User: What surface does this nanobody cover on its target, a pimeloyl-ACP methyl ester carboxylesterase from Ekhidna?

Target: MRLVCLHGNSSSPAVFNDLRDVFEDVHTITFPGHGGDFSSNPESDYSLDELRAFAIRHIPQDEPFLLIGNSLGGHIAIEVTPQLKNCVGLVFFASPPLKRPLNIEEAFMPTDILGIFLEADYTQEVIENAMKEIAVNEKVWPLLLSDFKNTDPKFREILGKSILNGELMDEIKILEKLSVPAYVIHGKQDPTPNIDYIKKLKGINKIFQIDQCGHYASIEAPKKFNDIIKQIIQEVEND

Starting nanobody: QVQLVESGGGLVQPGRSLRLSCAASGYTFGPLIMAWYRQAPGKQRELVASIFFRGGTYYADSVKGRFTISRDNGKNTVYLQMNSLKPEDTAVYYCNVNLTDYWGQGTQVTVSS

Modelled complex:
């Protein structure tokens, strides 16, 4: 089974490194402005409309694949899945599906972390504290901090503007009409998604929860995460 | 439930200034994003300016250099300082918190000779 992976805001493909150690056919997409890319044009390349188009252009669709998205990558995955050829299933984690009209207080728990990921400016202390709050497993904090610093700060600013301009799609309506199964993986200690909200949604086949795990389940709890991906592959192949 | 009370609008001559304020209450967590929108008769509501909890700002091109958004996190209040007002700034101005679909009555700004 081909796996195609979309990273989150101010993250990188490195959040899927432990997945690559177990599965042989893994493709990761690096979004503009991430992984040290400061050569992109912020006003044209960082909008939600362009991020969706970018994902559609760069996802290898020549063979059957499972689409896996983290955080922002999960939102993009939901929104583009109806346009993809050969997608056989959707997995997202740390990405509470958003509806229209938007209300972030329904989909998210009370936290100031969302603001950190929507602003260009930061202090070292602020991002260090954010990484400790968003991820339980301390071994991943150096990677998360490095990835945040290697992201063009204008990406966060333009993303925030894109949301305020109404560029998000109605992801709940998309999920309800999706022709492929959708799966949620949830770190129980992730401070951002409202799991009770997610549990009430239609169009989700299964919700898997991982104890002692935060926002980045793929690297915080790689053994459990990879076992869940193996189970999902079996379910979509037997369908 | 989110409640929003806008104030500070009025009738002013072109080139003058107004300061809008909006008090927000009833939200589940702190206002991460506060914004001003405006709606002229027969037009869609449009984003004017936004400010994030840590002070990052965005301005629509039509108001850059003339308008300044600010916030008082202790009072959960957002302000819009509107300088060099033009007739095309005439609209009802609304604030918004945390991208919710809760809107107050707005405050009328009229710029006319």
């Amino acid at each position: 089974m081909r796996l195609v992976c979309l990273h989150g805001n101010s993250s990188s493909p490195a959040v899927f490194n432990d997945l690559r150690d177990v599965f042989e056919d893994v493709h990761t997409i690096t979004f503009p402005g991430h992984g040290g890319d400061f050569s992109s044009n912020p006003e044209s390349d960082y909008s939600l409309d362009e991020l969706r188009a970018f994902a559609i252009r760069h996802i290898p669709q020549d063979e059957p694949f499972l689409l896996i998205g983290n955080s922002l990558g999960g939102h993009i995955a939901i929104e583009v899945t109806p346009q993809l050829k050969n997608c056989v299933g959707l997995v997202f984690f740390a990405s509470p599906p958003l509806k229209r009209p938007l209300n972030i207080e329904e989909a998210f728990m009370p936290t100031d972390i969302l603001g950190i990921f929507l602003e260009a400016d930061y202090t070292q202390e602020v991002i260090e504290n954010a990484m400790k709050e968003i991820a339980v497993n301390e071994k991943v904090w150096p990677l998360l901090l490095s990835d945040f610093k290697n992201t063009d700060p204008k990406f966060r600013e333009i993303l925030g503007k894109s949301i305020l301009n109404g560029e998000l799609m109605d992801e709940i309506k998309i999920l309800e009409k999706l022709s492929v199964p959708a799966y949620v993986i949830h770190g129980k200690q992730d401070p951002t998604p409202n799991i009770d909200y997610i549990k009430k949604l239609k169009g989700i086949n299964k919700i898997f929860q991982i104890d002692q795990c935060g926002h980045y389940a793929s690297i915080e709890a790689p053994k459990k995460f990879n076992d869940i991906i193996k189970q999902i592959i079996q379910e979509v192949e037997n369908d | 439930q989110v409640q929003l009370v806008e104030s500070g609008g009025g009738l002013v001559q072109p080139g003058r200034s107004l300061r809008l304020s909006c008090a927000a209450s009833g939200y589940t967590f702190g206002p991460l994003i506060m914004a001003w929108y405006r709606q002229a008769p027969g037009k869609q509501r449009e984003l004017v300016a936004s400010i994030f909890f840590r002070g990052g700002t965005y301005y629509a091109d039509s108001v850059k250099g003339r308008f300044t958004i600010s916030r008082d996190n202790g009072k959960n209040t957002v302000y819009l300082q509107m300088n060099s007002l033009k007739p095309e700034d005439t609209a009802v101005y609304y604030c918004n918190v945390n991208l919710t679909d809760y809107w107050g009555q707005g405050t009328q700004v009229t710029v006319s000779s």

Expert: It covers a patch of helices and loops where the target's hydrophobic I104, L114, L118 and L164 lie alongside the acidic E105, D112 and E119. All three CDRs take part, with some framework contact. Numbering runs sequentially along each chain and follows no antibody scheme. Every structure and binding effect here is computed, not measured.

User: What does the nanobody swap L99V do?

Expert: The predicted effect is neutral, so the starting sequence remains the working design. In CDR3, L99 touches target L102, I104, I163 and L164. The shorter valine reaches only L102 and L164, which suggests that leucine's extra reach is dispensable here.

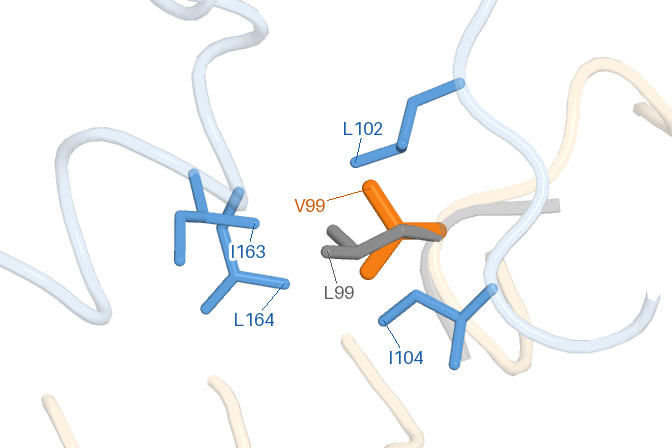
L99V beside target L102, I104, I163 and L164, with the old side chain gray, the new one orange and target residues blue. These views use one predicted model apiece and draw its polar contacts as dashes; the text follows the consensus of the predictions, so the two can differ.

User: How about S50T/F52K/N98Y?

Expert: This mutant shows a large predicted loss and is dropped. In CDR2, S50 grazes target L164 and F52 rests against L118 and E119, while N98 in CDR3 touches I104 and hydrogen-bonds to E105. The mutant cannot be placed reliably, so its contacts are unknown. A charge beside a leucine or a bulky ring at 98 could hurt, but neither is isolated.

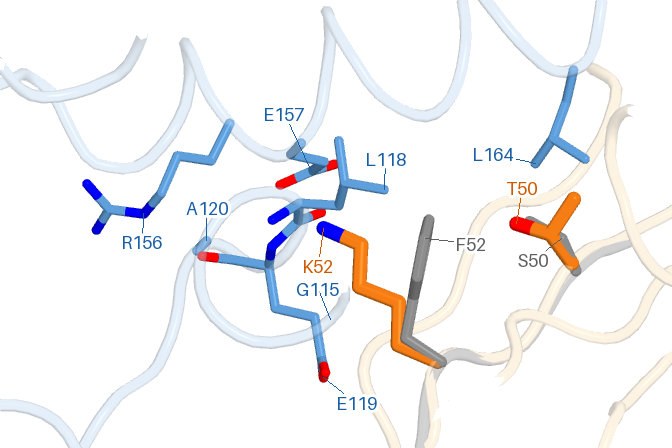
F52K and S50T laid onto the working design's pose, near target L118, E119 and L164.

User: And Y58N?

Expert: There is essentially no predicted change, and the swap is not kept. Tyrosine and asparagine both touch target K161 from this CDR2 position, so the ring seems unnecessary. Elsewhere, nanobody L47 and Y59 gain backbone hydrogen bonds to target N165 and K161, respectively, while F29 loses target M109.

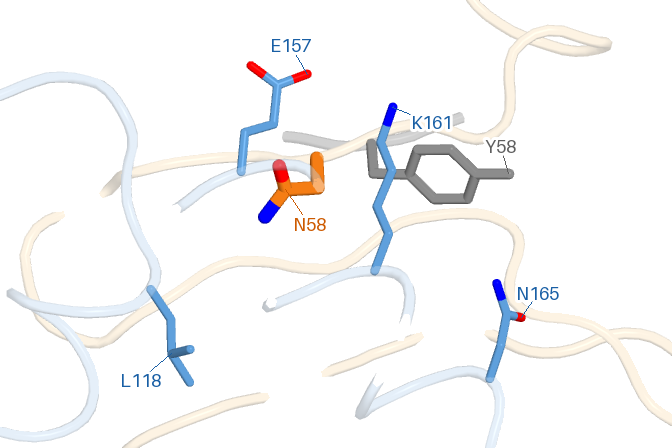
Y58N with target L118, E157, K161 and N165.

User: What happens with Y27R/G55S/N98R?

Expert: The predicted effect is strongly negative, so the working design stands. Y27 in CDR1 only brushes target E105, G55 in CDR2 brushes E119, and N98 hydrogen-bonds to E105. Arginines might seem to suit this acidic surface, but no dependable binding geometry emerges, and the loss cannot be assigned to any one swap.

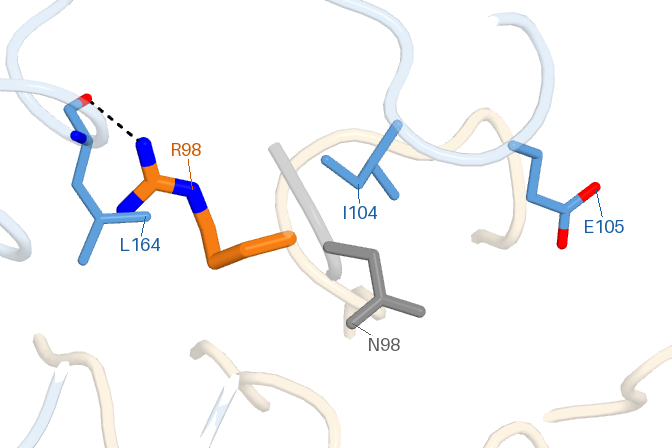
N98R with target I104, E105 and L164.

User: What about F52L/R54P/Y102R?

Expert: The predicted effect is about nil, and none of these carries forward. The nanobody shifts, with L52 against target L118, G160 and L164. In CDR2, proline gives up R54's salt bridge to target D112 and lies against L118 and E119. Nanobody position 102 in CDR3, previously just skimming target N103, now forms a salt bridge with E105. With hydrogen bonds from nanobody Y37 and G56 also gone, the changes may simply cancel.

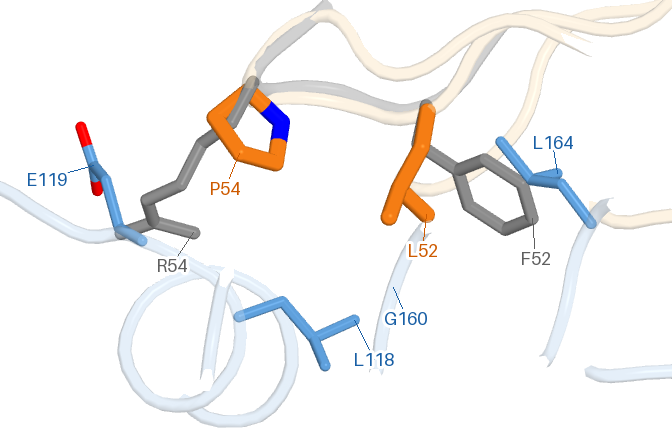
R54P and F52L near target L118, E119, G160 and L164, with the old binder laid onto the new pose.

User: How does F29L/L32A/R54K fare?

Expert: It gives a large predicted loss and is set aside. In CDR1, F29 covers target E105, M109 and P110, and L32 meets L114. Shrinking both may remove useful hydrophobic contact, and lysine may not reproduce R54's bridge to target D112. The mutant's placement is too uncertain to check either idea.

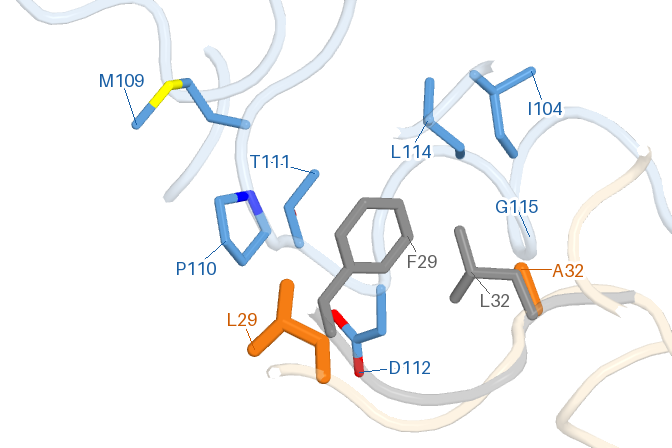
F29L and L32A laid onto the working design's pose, near target M109, P110 and L114.

User: And G30P/F53K/R54A?

Expert: This brings a large predicted gain and becomes the working design. In CDR2, F53 hardly reaches target E119, whereas K53 forms a salt bridge with D112, hydrogen-bonds to its backbone and touches Y122. A54 gives up arginine's bridge to D112 and its contacts with I116 and V126, but sits against target E119 and Y122, with a backbone hydrogen bond to E119. P30 in CDR1 just grazes D112, where glycine has no steady contact.

The pose shifts too: nanobody Y27 gains a hydrogen bond to target E105, F29 moves toward T111 and D112, and Y37 loses its bond to the L164 backbone. Moving the positive charge may fit this acidic loop better, and proline may stiffen CDR1, but the credit belongs to the swaps together.

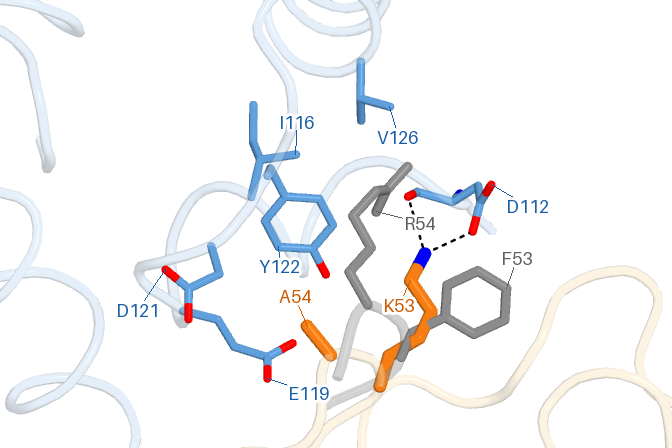
R54A and F53K with target D112, E119 and Y122.

User: What does T100D do on that background?

Expert: A large loss is predicted, so threonine stays. This CDR3 residue lies against target N103 and E105. With aspartate, the model finds no trustworthy arrangement of the complex. Repulsion from E105 is a plausible cause.

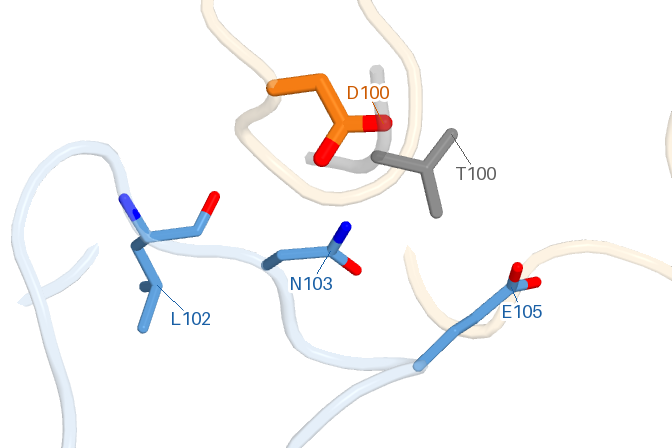
T100D with target L102, N103 and E105.

User: And G56T?

Expert: The predicted effect is positive, and T56 joins the working design. Glycine at this CDR2 position offers only a backbone hydrogen bond to target E119. Threonine keeps it, adds a side-chain hydrogen bond and nestles against the same glutamate. A hydroxyl suits a carboxylate, which probably outweighs nanobody A54's reduced contact with E119.

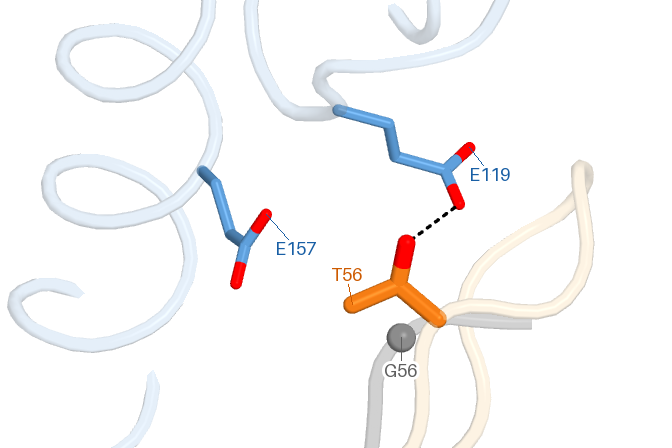
G56T with target E119 and E157.

User: What comes of N98S?

Expert: The result is a large predicted loss, and the swap is rejected. In the working design, N98 touches target I104 and E105, hydrogen-bonds to E105 and pairs backbone to backbone with I104. Serine keeps the E105 interactions but loses I104, as does nanobody I33. A bond to E105 alone appears insufficient.

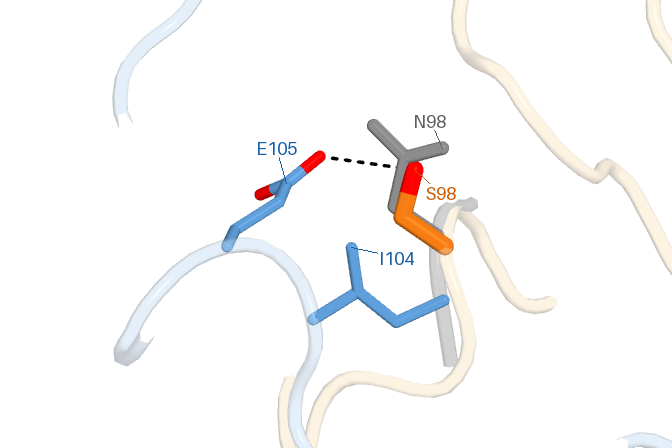
N98S with target I104 and E105.

User: What about N98L?

Expert: Here too the predicted effect is strongly negative, so N98 remains. Leucine is close to asparagine in size, but its side chain cannot hydrogen-bond. It leaves target I104 and E105 for L164, and nanobody L99 takes over the backbone bond to I104. Nanobody L32, I33 and S50 also lose contacts. Taken with serine, this suggests the site needs both asparagine's shape and its polarity.

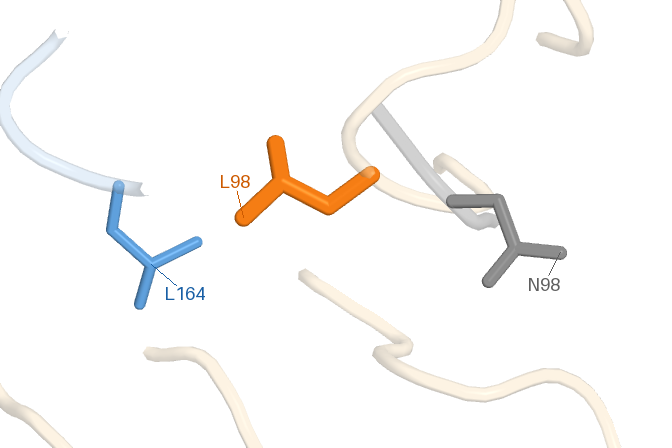
N98L near target L164, with the old binder laid onto the new pose.

User: How does F29W/S50N/T100D turn out?

Expert: It is another large predicted loss, leaving the working design unchanged. F29 lies along target P110, T111 and D112, S50 against L164, and T100 against N103 and E105. The mutant has no reliable placement. Since T100D is very damaging alone, little can be concluded about the larger ring at 29 or the amide at 50.

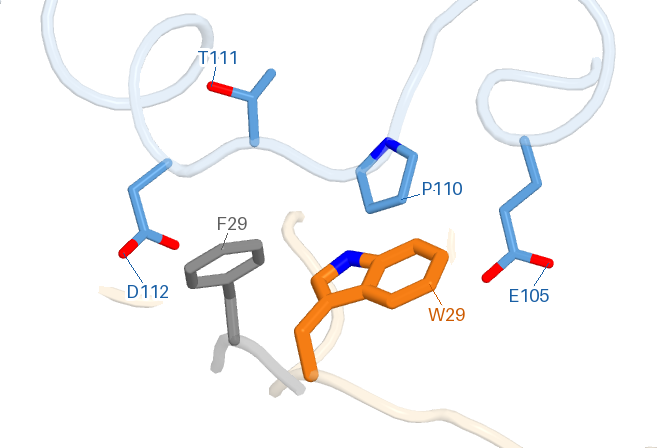
F29W with target E105, P110, T111 and D112.

User: And F29A/Y58E/T100A?

Expert: The predicted effect is heavily negative, and the mutant is discarded. A29 loses the ring's contact with the target P110–D112 stretch, only brushing D112, and A100 keeps E105 but loses N103. E58 touches target L164 and hydrogen-bonds to N165, where tyrosine only skims L164. Nanobody K53 also loses its bond to the D112 backbone. The lost contacts may outweigh the new ones, though the swaps cannot be separated.

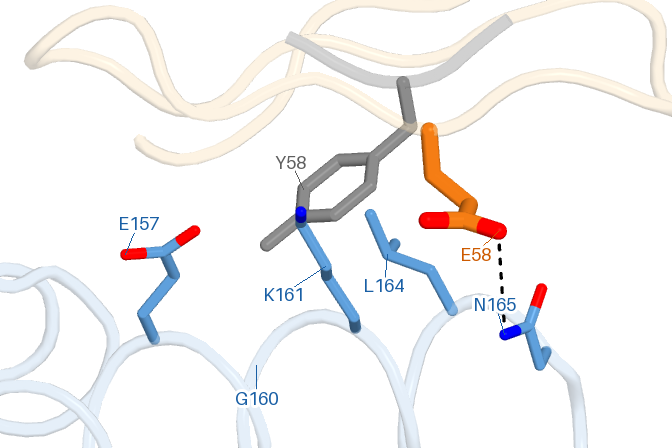
Y58E with target K161, L164 and N165.

User: What does F52N do?

Expert: It causes a large predicted loss, so phenylalanine stays. The ring now spans target L118, E119, G160 and L164, while asparagine reaches only E119. Nanobody L32 also loses L118, and the CDR2 backbone bonds to E119 rearrange. This largely nonpolar spot seems to need a hydrophobic side chain, consistent with leucine being tolerated in the earlier combination.

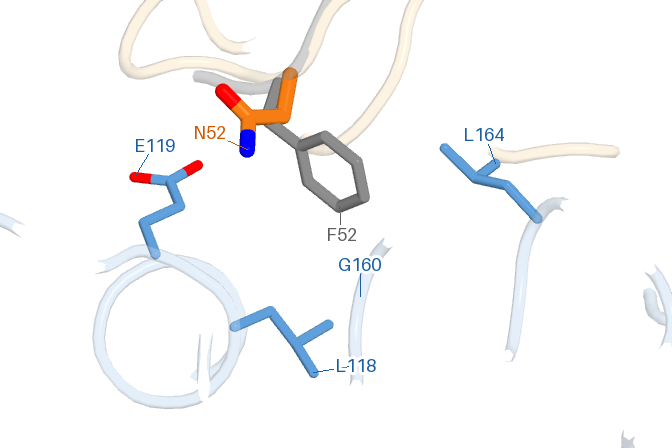
F52N with target L118, E119, G160 and L164.

User: And S50D?

Expert: A loss is predicted, and serine is retained. Both side chains touch target L164, so the contacts do not explain the difference. One possibility is the cost of shielding a charge from water beside a leucine.

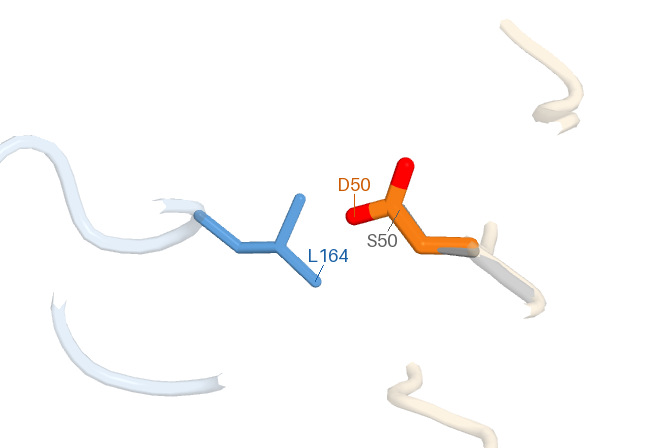
S50D with target L164.

User: Which design comes out best, and what does this target want?

Expert: The best carries G30P/F53K/R54A/G56T, with a large predicted gain over the start and a confidently modelled interface.

Final nanobody: QVQLVESGGGLVQPGRSLRLSCAASGYTFPPLIMAWYRQAPGKQRELVASIFKAGTTYYADSVKGRFTISRDNGKNTVYLQMNSLKPEDTAVYYCNVNLTDYWGQGTQVTVSS

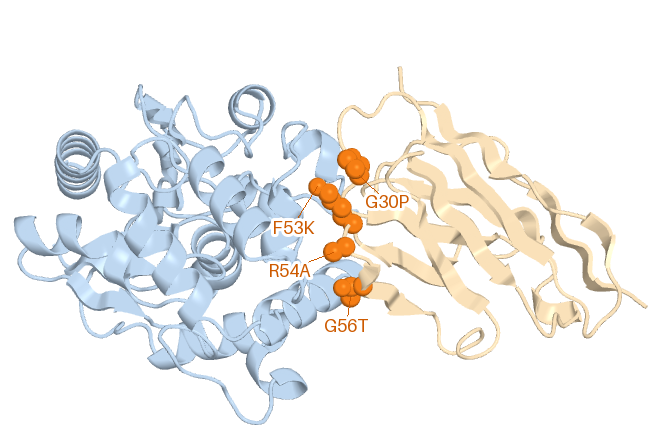
The final complex, with the target pale blue, the binder pale orange and side chains that differ from the start as orange spheres.

The predictions favor a hydrophobic center with well-placed polar partners around it. Nanobody F52 covers target L118 and L164, supported by L32 and I33, while F29 lies along P110–D112. Single swaps support keeping a hydrophobic residue at 52; the evidence for 29 and 32 comes only from combinations.

On the acidic loop, they favor K53 facing target D112, as part of a set with P30 and A54, and a threonine at 56 that joins the CDR2 backbone in hydrogen-bonding to E119. At target I104 and E105, they favor asparagine at 98 and the uncharged threonine at 100. Positions 58 and 99 look more forgiving, at least in the starting design.

The swaps to avoid, by these predictions, are aspartate at 100 beside target E105 or at 50 beside L164, a small polar residue at 52, and replacements for N98 that give up its shape or hydrogen bonding.